# Reading side-chain changes in a minibinder for a thioredoxin domain

The starting design is a helical minibinder of 76 residues, and the model cannot place it on its target with any confidence. That target is a thioredoxin domain-containing protein from Flavobacteriales.

Target sequence: MFKKLILLVFSLVCVTNLHSQKFVPNIPIETFKGTYTTMSKELSDDSYYILSFWATWCVPCINELDALNEVYDELSKDLNFKVYAISTDDARTKRRVRPLVNGKSWKFDVLLDENHDLKRALNISGLPHTIIAKQNEILHRRVGYAPGEELDLLEKLKEYEVE

Starting binder: GDSYEKVYEIAERMLEILEEEDDPEDEDVIERLRALLDNIKYYNVSYLEEEDLYLYLESQLGEAVAQRIIEKYKAQ

Co-folded model of the target and the binder:
């Protein structure tokens, strides 16, 4: 009995050091209209999601979102996916988000992560950071953007949908 | 439209300073600055300001490294 207790304590310590982020956590998030929801509610459809982390000061982020918007309607005919553009603008720049978005013609929804709770929980440090999820399960991550890479992201999505 | 050109020139000057110093520890930073210049060159974003470049550098490199590069630039 005493030896089993010692073995259980050692096993517990080893297990608690394991870390792998496989799921989008259920964190409160602000909608573009200024109400609050949760990531689990936003990801609740049986659908693929592209989670695009951006900021108003991030030129490559905005370039990617503009490129995704350009192809959005055509690809939505054949693919079951949604895009959330998740702003990481903090208190210094958050007031720029809505005017910038209102000046765009983006066809997808915008969420605001001003406090960075979602960004930190997902270990996101560099922008742009793009996630493909099935509901809350993370399938793919990409850091950075160069022109044309939005098409590679969508090809990756097609591969998951076939499966 | 002149604000993006000013930001591009600042980033370009930062790159020049680092290339002239030729510190092996800056090789990764130099590559990231080159990629940033290419991204800016493809898209003309008239609302881009100098502080936006600083925020971008902080995001890419971390605060300590970004501040070092900014201070080198400002010392010119």
């Amino acid at each position: 009995m005493f030896k089993k207790l010692i073995l259980l304590v050692f096993s517990l310590v080893c297990v608690t050091n394991l870390h792998s982020q496989k799921f989008v956590p259920n964190i409160p998030i602000e909608t573009f209209k200024g109400t609050y929801t949760t990531m689990s509610k936003e990801l609740s459809d049986d659908s693929y999601y592209i989670l695009s982390f951006w900021a108003t000061w991030c030129v490559p982020c905005i370039n990617e979102l503009d490129a995704l918007n350009e192809v959005y309607d055509e690809l939505s005919k054949d693919l079951n996916f949604k895009v959330y553009a998740i702003s990481t603008d903090d208190a210094r720049t958050k007031r720029r988000v809505r005017p910038l978005v209102n000046g765009k013609s983006w066809k997808f929804d915008v969420l605001l992560d001003e406090n960075h709770d979602l960004k930190r929980a997902l270990n996101i440090s560099g922008l742009p950071h793009t996630i493909i999820a099935k509901q809350n399960e993370i399938l793919h991550r990409r850091v950075g953007y160069a022109p044309g890479e939005e098409l590679d992201l969508l090809e990756k999505l097609k591969e998951y949908e076939v499966e | 439209g002149d604000s993006y050109e000013k930001v591009y020139e600042i980033a370009e000057r930062m790159l020049e300073i680092l290339e002239e110093e030729d510190d092996p520890e800056d090789e990764d930073v130099i590559e990231r600055l080159r990629a940033l210049l290419d991204n800016i060159k493809y898209y003309n974003v008239s609302y881009l300001e100098e502080e936006d470049l600083y925020l971008y550098l902080e995001s890419q490199l971390g605060e300590a490294v970004a501040q070092r590069i900014i201070e080198k630039y400002k010392a010119q």

All structures and binding effects here come from a prediction model, not from laboratory experiments. Each candidate carries changes to the binder and is compared with its parent, the best design so far.

## 1. D38R/S59D

Is D38R/S59D a good idea or a bad idea for binding?

Prediction: A good idea; modelled affinity rises, and this becomes the parent.

The binder now has a defined pose. Its Asp59, in helix 3, rests against target Trp57, Gly126 and Leu127 and hydrogen-bonds to the Leu127 backbone. Binder Arg38, in helix 2, finds no steady partner. Asp59 looks the likelier contributor, though neither change is tested alone.

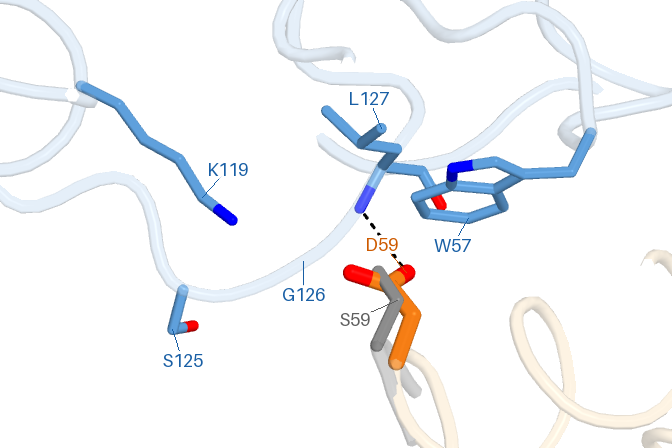
S59D near target Trp57, Gly126 and Leu127, with the old side chain gray, the new one orange and target residues blue. These views use one predicted model apiece and draw its polar contacts as dashes; some don't hold up in repeat predictions, and the text doesn't count them.

## 2. D52E/L55M

If D52E/L55M were the only difference from the parent, would binding remain the same?

Prediction: No, computed binding decreases, and the parent stays.

In the parent's helix 3, Asp52 and Leu55 both lie against target Trp57, and Asp52 forms a salt bridge with target Arg96. The candidate has no reliable pose. Charge and hydrophobicity are preserved, so the longer side chains may simply fit less well.

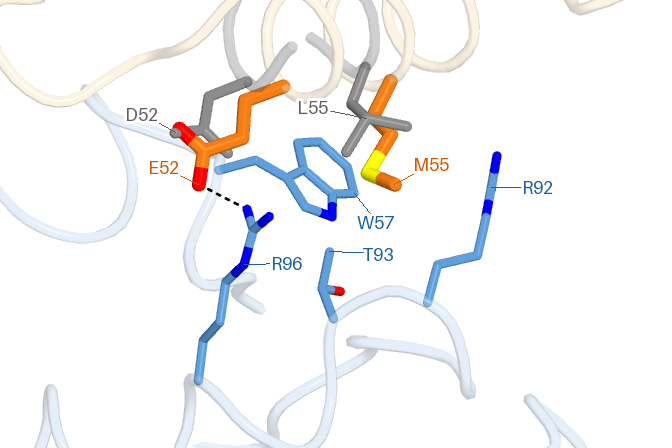
D52E/L55M beside target Trp57 and Arg96.

## 3. D52N/Y56P/D59T

Does D52N/Y56P/D59T make the binder stickier?

Prediction: No, far less sticky in the model.

No dependable pose remains. Binder Asp52 and Asp59 give up their charges, and binder Tyr56 loses the ring that covers target Trp57, Cys58 and Pro60. Proline may also distort helix 3. Any of these could be responsible.

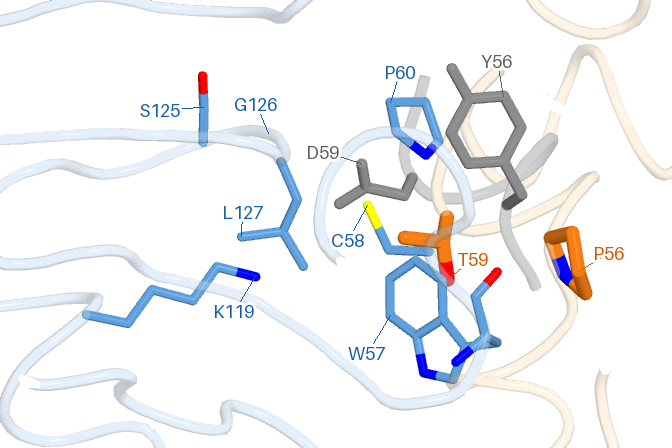
Y56P and D59T, laid onto the parent's pose, near target Trp57, Cys58, Pro60 and Leu127.

## 4. N39Y

Is N39Y deleterious to binding?

Prediction: No, it is about neutral, and the parent is kept.

Binder Asn39, in helix 2, touches target Pro60 and hydrogen-bonds to target Asn63. Tyrosine keeps only the Pro60 contact, suggesting that those hydrogen bonds are dispensable or that the ring makes up for them.

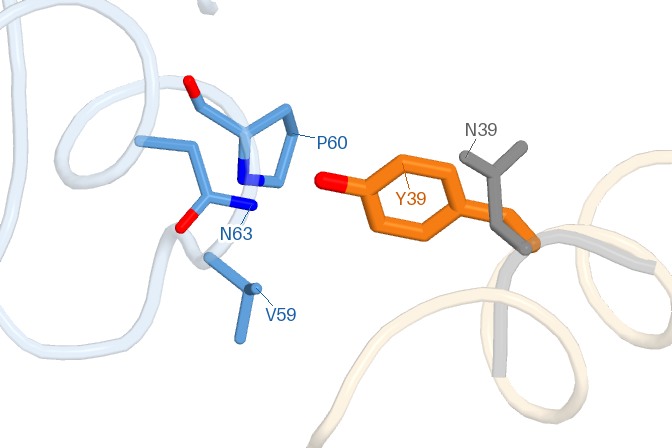
N39Y near target Val59, Pro60 and Asn63, with the parent laid onto the new pose.

## 5. Y43N

Would you kindly say whether Y43N is predicted to improve on the parent?

Prediction: Yes, it is an improvement and is carried forward.

Binder Tyr43, in the loop after helix 2, leans on target Asn63 and Pro147. Asparagine gives up Pro147 but stays against Asn63, hydrogen-bonding to it and to target Asp66. A small amide, able to donate and accept hydrogen bonds, seems to suit this polar patch.

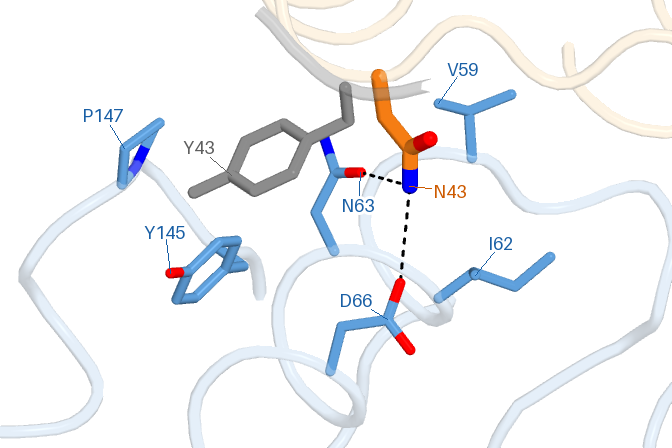
Y43N among target Asn63, Asp66 and Pro147.

## 6. D52S/Q60E

Suppose D52S/Q60E were present. Would this be a poorer binder?

Prediction: Yes, a much poorer one, with no settled pose.

Serine at binder position 52 cannot keep the salt bridge to target Arg96. Binder Gln60, in helix 3, hydrogen-bonds to the target's Leu127 backbone, and glutamate lacks its donor group. Either loss could matter.

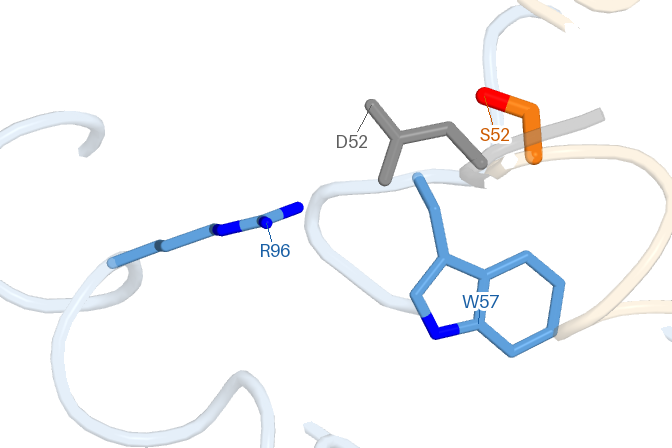
D52S beside target Trp57 and Arg96.

## 7. D52E/Y56R

D52E/Y56R: good or bad for binding?

Prediction: Bad; expected affinity falls sharply.

The model can no longer place the binder. Its position 56 trades an aromatic ring for a flexible, charged chain, probably a poor match for the nonpolar surface of target Trp57, Cys58 and Pro60. Lengthening binder Asp52 may also disturb its pairing with target Arg96.

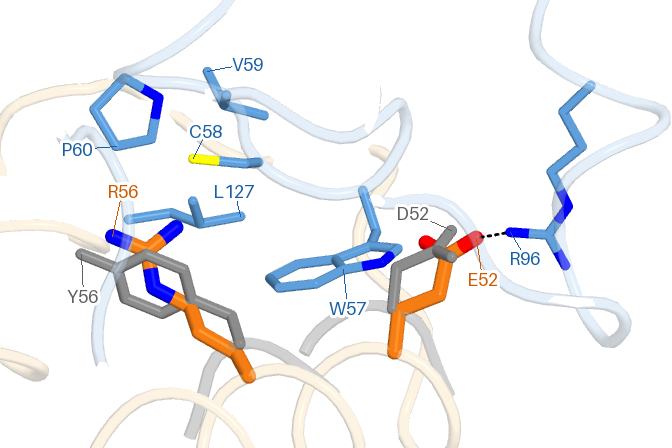
D52E/Y56R near target Trp57, Cys58, Pro60 and Arg96.

## 8. Y42M/D59H

With Y42M/D59H as the only difference, would binding stay the same?

Prediction: No, it decreases greatly, and the pose becomes uncertain.

The parent's Tyr42, in helix 2, rests on target Pro147. Its Asp59 now pairs with target Lys119 while still bonding to the Leu127 backbone. Histidine cannot supply that negative charge, and methionine removes a ring, so both changes are suspects.

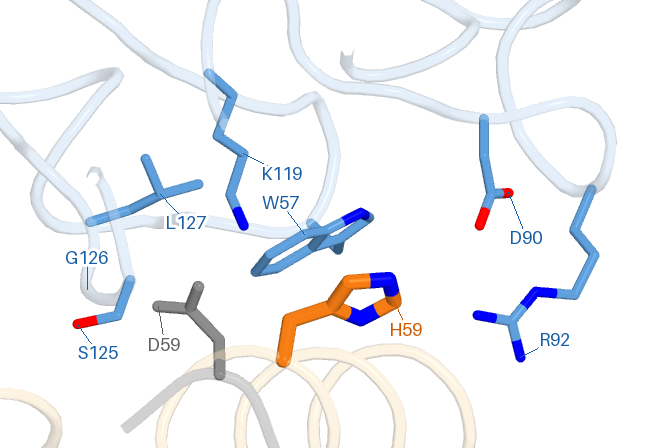
D59H near target Trp57, Lys119 and Leu127.

## 9. L36N/D52E

Is the binder stickier with L36N/D52E?

Prediction: No, much less sticky, and without a trustworthy pose.

Binder Leu36, in helix 2, only grazes target Pro60, though it may support the binder's own fold. D52E again accompanies a decline, hinting that aspartate's shorter reach matters beside target Trp57 and Arg96, but it never appears alone.

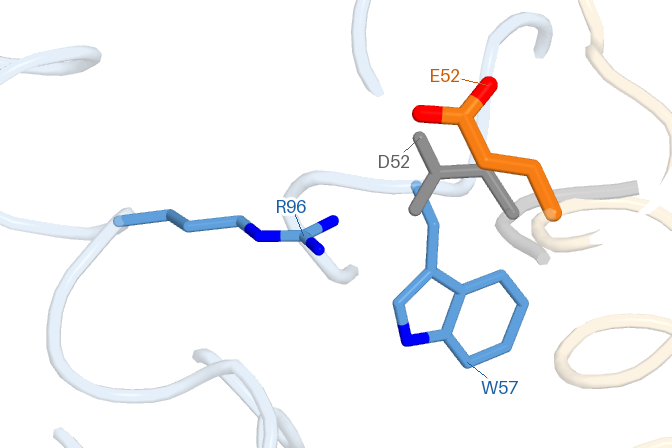
D52E next to target Trp57 and Arg96.

## 10. V45M/L48Q/Y56F

Is V45M/L48Q/Y56F harmful to binding?

Prediction: No, it is strongly advantageous and becomes the parent.

In the binder's loop, Met45 reaches target Val59 and Pro60, where valine meets only Val59. Binder Gln48 keeps leucine's contact with Val59. Binder Phe56 covers target Trp57, Cys58 and Pro60 as tyrosine does, so the hydroxyl seems unnecessary.

Elsewhere, binder Arg38 gains a salt bridge to target Glu149, binder Tyr42 meets target Ala146, and binder Asn43 meets target Pro60. Some contacts with target Asn63 and Thr56 disappear. Better coverage of the nonpolar patch is a plausible cause, but no single change can take the credit.

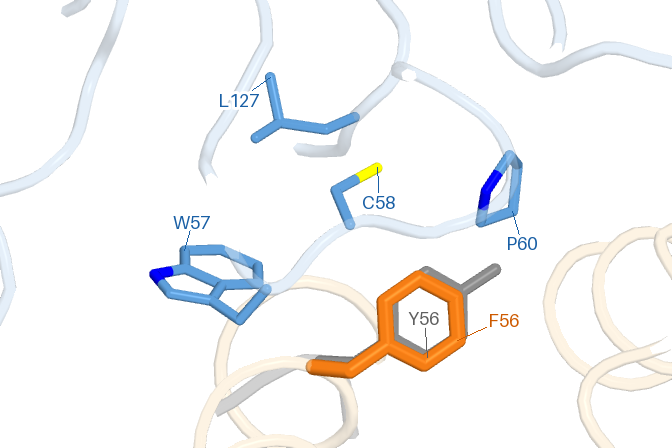
Y56F against target Trp57, Cys58 and Pro60.

## 11. N43V/Q48I

Could you tell me whether N43V/Q48I improves on the parent?

Prediction: No, it is a large step backward.

Binder Asn43 hydrogen-bonds to target Asn63 and the Tyr145 backbone. Valine touches target Val59 and Asn63 but has no polar side chain to offer. Binder Ile48 stays on Val59. The pose shifts, and although binder Asn39 regains bonds to Asn63, the bridge from binder Arg38 to target Glu149 breaks.

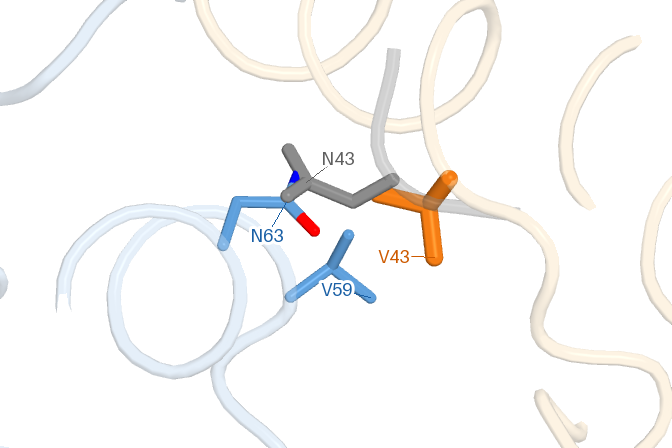
N43V near target Val59 and Asn63, with the parent laid onto the new pose.

## 12. R38H/N43S/F56R

Suppose the binder carried R38H/N43S/F56R. Would it bind more poorly?

Prediction: Yes, far more poorly, with no clear placement.

The binder gives up the Arg38 charge facing target Glu149, the Asn43 amide facing target Asn63 and Tyr145, and the Phe56 ring on target Trp57. Their separate costs are unknown.

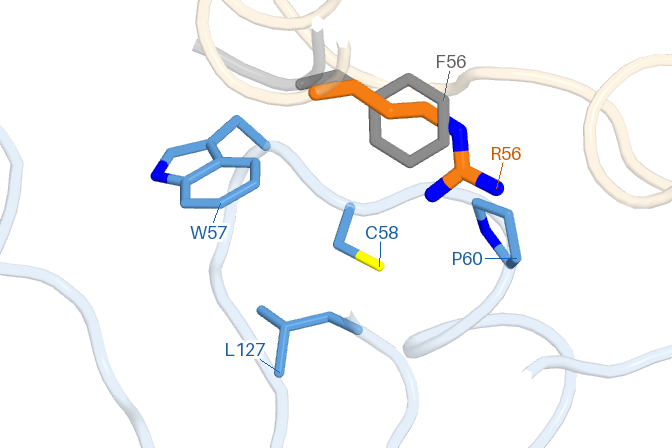
F56R, laid onto the parent's pose, near target Trp57, Cys58 and Pro60.

## 13. N43Q/E58K/D59L

Is N43Q/E58K/D59L a good move or a bad one?

Prediction: A bad one; computed affinity drops steeply, and no firm pose emerges.

Binder Glu58, in helix 3, pairs with target Arg92, which lysine would be expected to repel. Leucine cannot reproduce binder Asp59's bonds to target Lys119 and Leu127, and glutamine may overreach the site of binder Asn43.

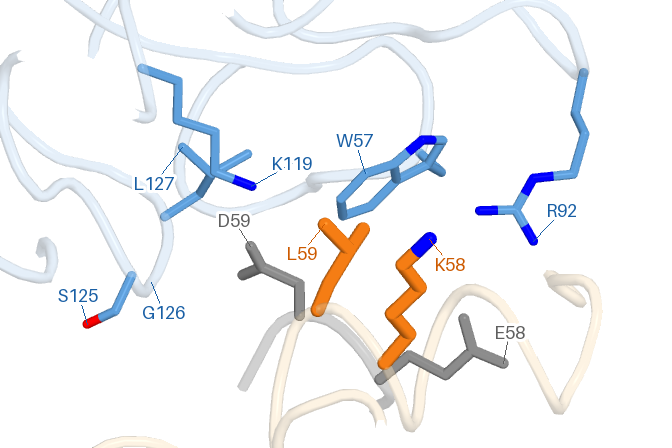
E58K and D59L, laid onto the parent's pose, near target Trp57, Arg92, Lys119 and Leu127.

## 14. Y4F/N39Q/M45I

Would binding hold steady with Y4F/N39Q/M45I?

Prediction: No, it decreases markedly.

Binder position 4, in helix 1, has no steady target contact either way. Binder Gln39 leaves target Pro60 and just brushes Tyr145, while binder Ile45 keeps methionine's partners, target Val59 and Pro60. The binder's Arg38 bridge, Tyr42 contact with Ala146 and Asn43 contact with Pro60 all vanish, suggesting that helix 2 sits less well.

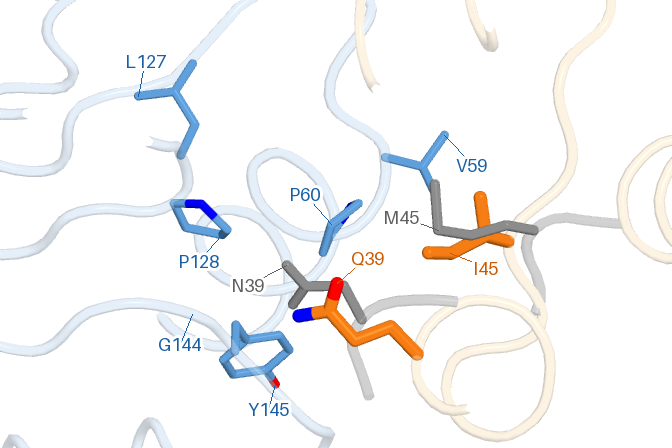
N39Q and M45I near target Val59, Pro60 and Tyr145.

## 15. N39G/M45I/E58Q

Does N39G/M45I/E58Q make the binder cling more tightly?

Prediction: No, far less tightly in the model.

Binder Gly39 loses target Pro60 and may loosen helix 2. Binder Gln58 loses the salt bridge to target Arg92. Binder Ile45 still meets target Val59 and Pro60, and a new bond from binder Tyr47 to the target's Trp57 backbone apparently fails to compensate.

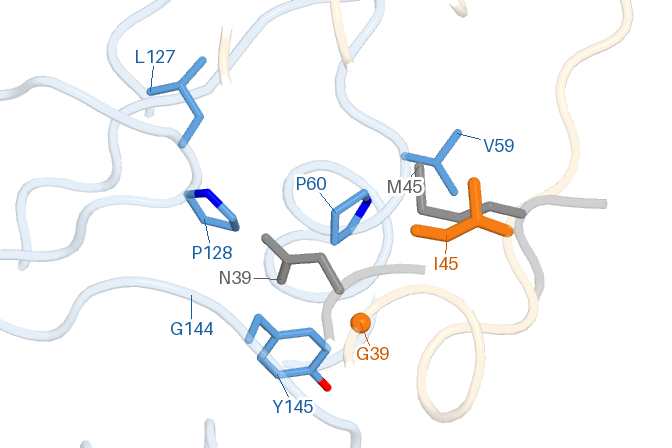
N39G and M45I beside target Val59, Pro60 and Tyr145.

## 16. N43Y

Is N43Y deleterious to binding?

Prediction: Yes, severely.

Binder Tyr43 touches target Pro147 but forfeits asparagine's hydrogen bonds to target Asn63 and Tyr145. Binder Arg38, Asn39 and Tyr42 also lose their respective contacts with target Glu149, Pro60 and Ala146. This lone change reverses candidate 5 and supports the idea that a compact amide here helps seat helix 2.

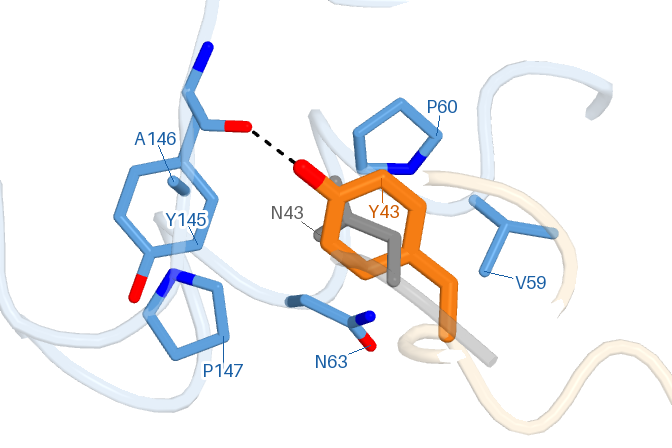
N43Y among target Pro60, Asn63, Tyr145 and Pro147.

## 17. M45I/Q48H

Would you please say whether M45I/Q48H is an advance on the parent?

Prediction: No, it is a major setback.

Binder His48 loses glutamine's contact with target Val59, and the same helix 2 contacts disappear as in candidate 16. Binder Ile45 still touches target Val59 and Pro60. Every M45I candidate fares badly, perhaps because a branched side chain fits differently, but its contacts do not show why and it is never isolated.

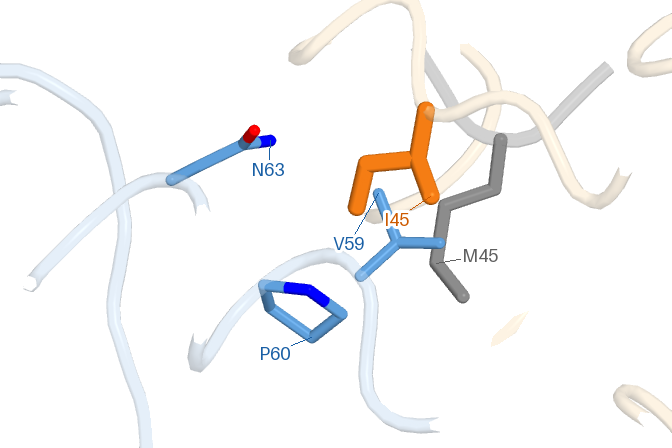
M45I near target Val59, Pro60 and Asn63.

## 18. A35I/Y47G

Suppose A35I/Y47G were introduced. Would the binder become poorer?

Prediction: No, it becomes better, and both changes are kept.

Binder Ala35, in helix 2, has no steady partner, whereas isoleucine reaches Val143 on a target strand. Binder loop position 47 holds no lasting contact before or after. Binder Met45 leaves target Pro60, and binder Asn43 loses a backbone bond to target Asn63. The new hydrophobic contact may explain the gain, though glycine could also ease the loop's turn.

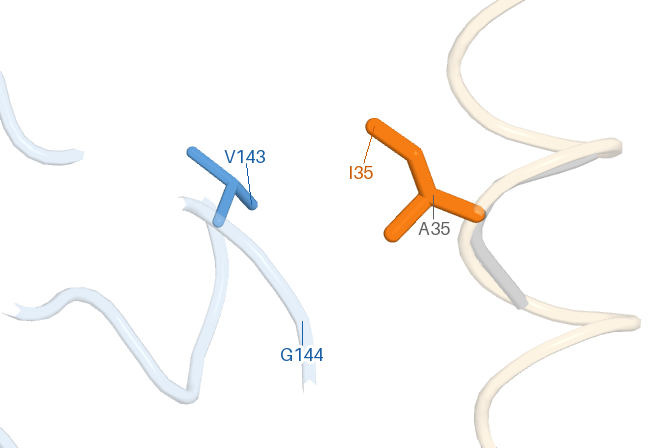
A35I near target Val143 and Gly144, with the parent laid onto the new pose.

## What the predictions favor

Candidate 18 is the best overall, with a confidently modelled interface and far better predicted binding than the start. It carries A35I/D38R/Y43N/V45M/Y47G/L48Q/Y56F/S59D.

Final binder: GDSYEKVYEIAERMLEILEEEDDPEDEDVIERLRILLRNIKYNNMSGQEEEDLYLFLEDQLGEAVAQRIIEKYKAQ

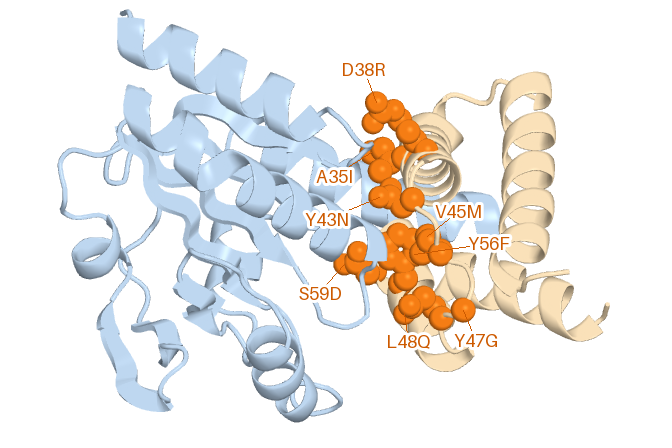
The final complex, with the target pale blue, the binder pale orange and side chains that differ from the start as orange spheres.

The predictions favor nonpolar cover for target Trp57, Cys58, Val59 and Pro60, supplied by the binder's aromatic Phe56 together with Leu55, Met45 and the side chain of Gln48. Binder Ile35 and Tyr42 extend this cover to target Val143 and Ala146.

Around it, they favor matched polar groups. Binder Asp52 pairs with target Arg96, binder Asp59 with target Lys119, and binder Arg38 with target Glu149. Binder Asp59 and Gln60 bond to the target's Leu127 backbone, and binder Arg32 to target Ser125. The best-isolated preference is for asparagine over tyrosine at binder position 43, facing target Asn63 and the Tyr145 backbone.

The predictions argue against replacing binder Asn43, Asp52 or Asp59, removing the charge at 58, putting proline or arginine at 56, or putting isoleucine at 45. Apart from N43Y, these cautions rest on combined changes, so each is less certain individually.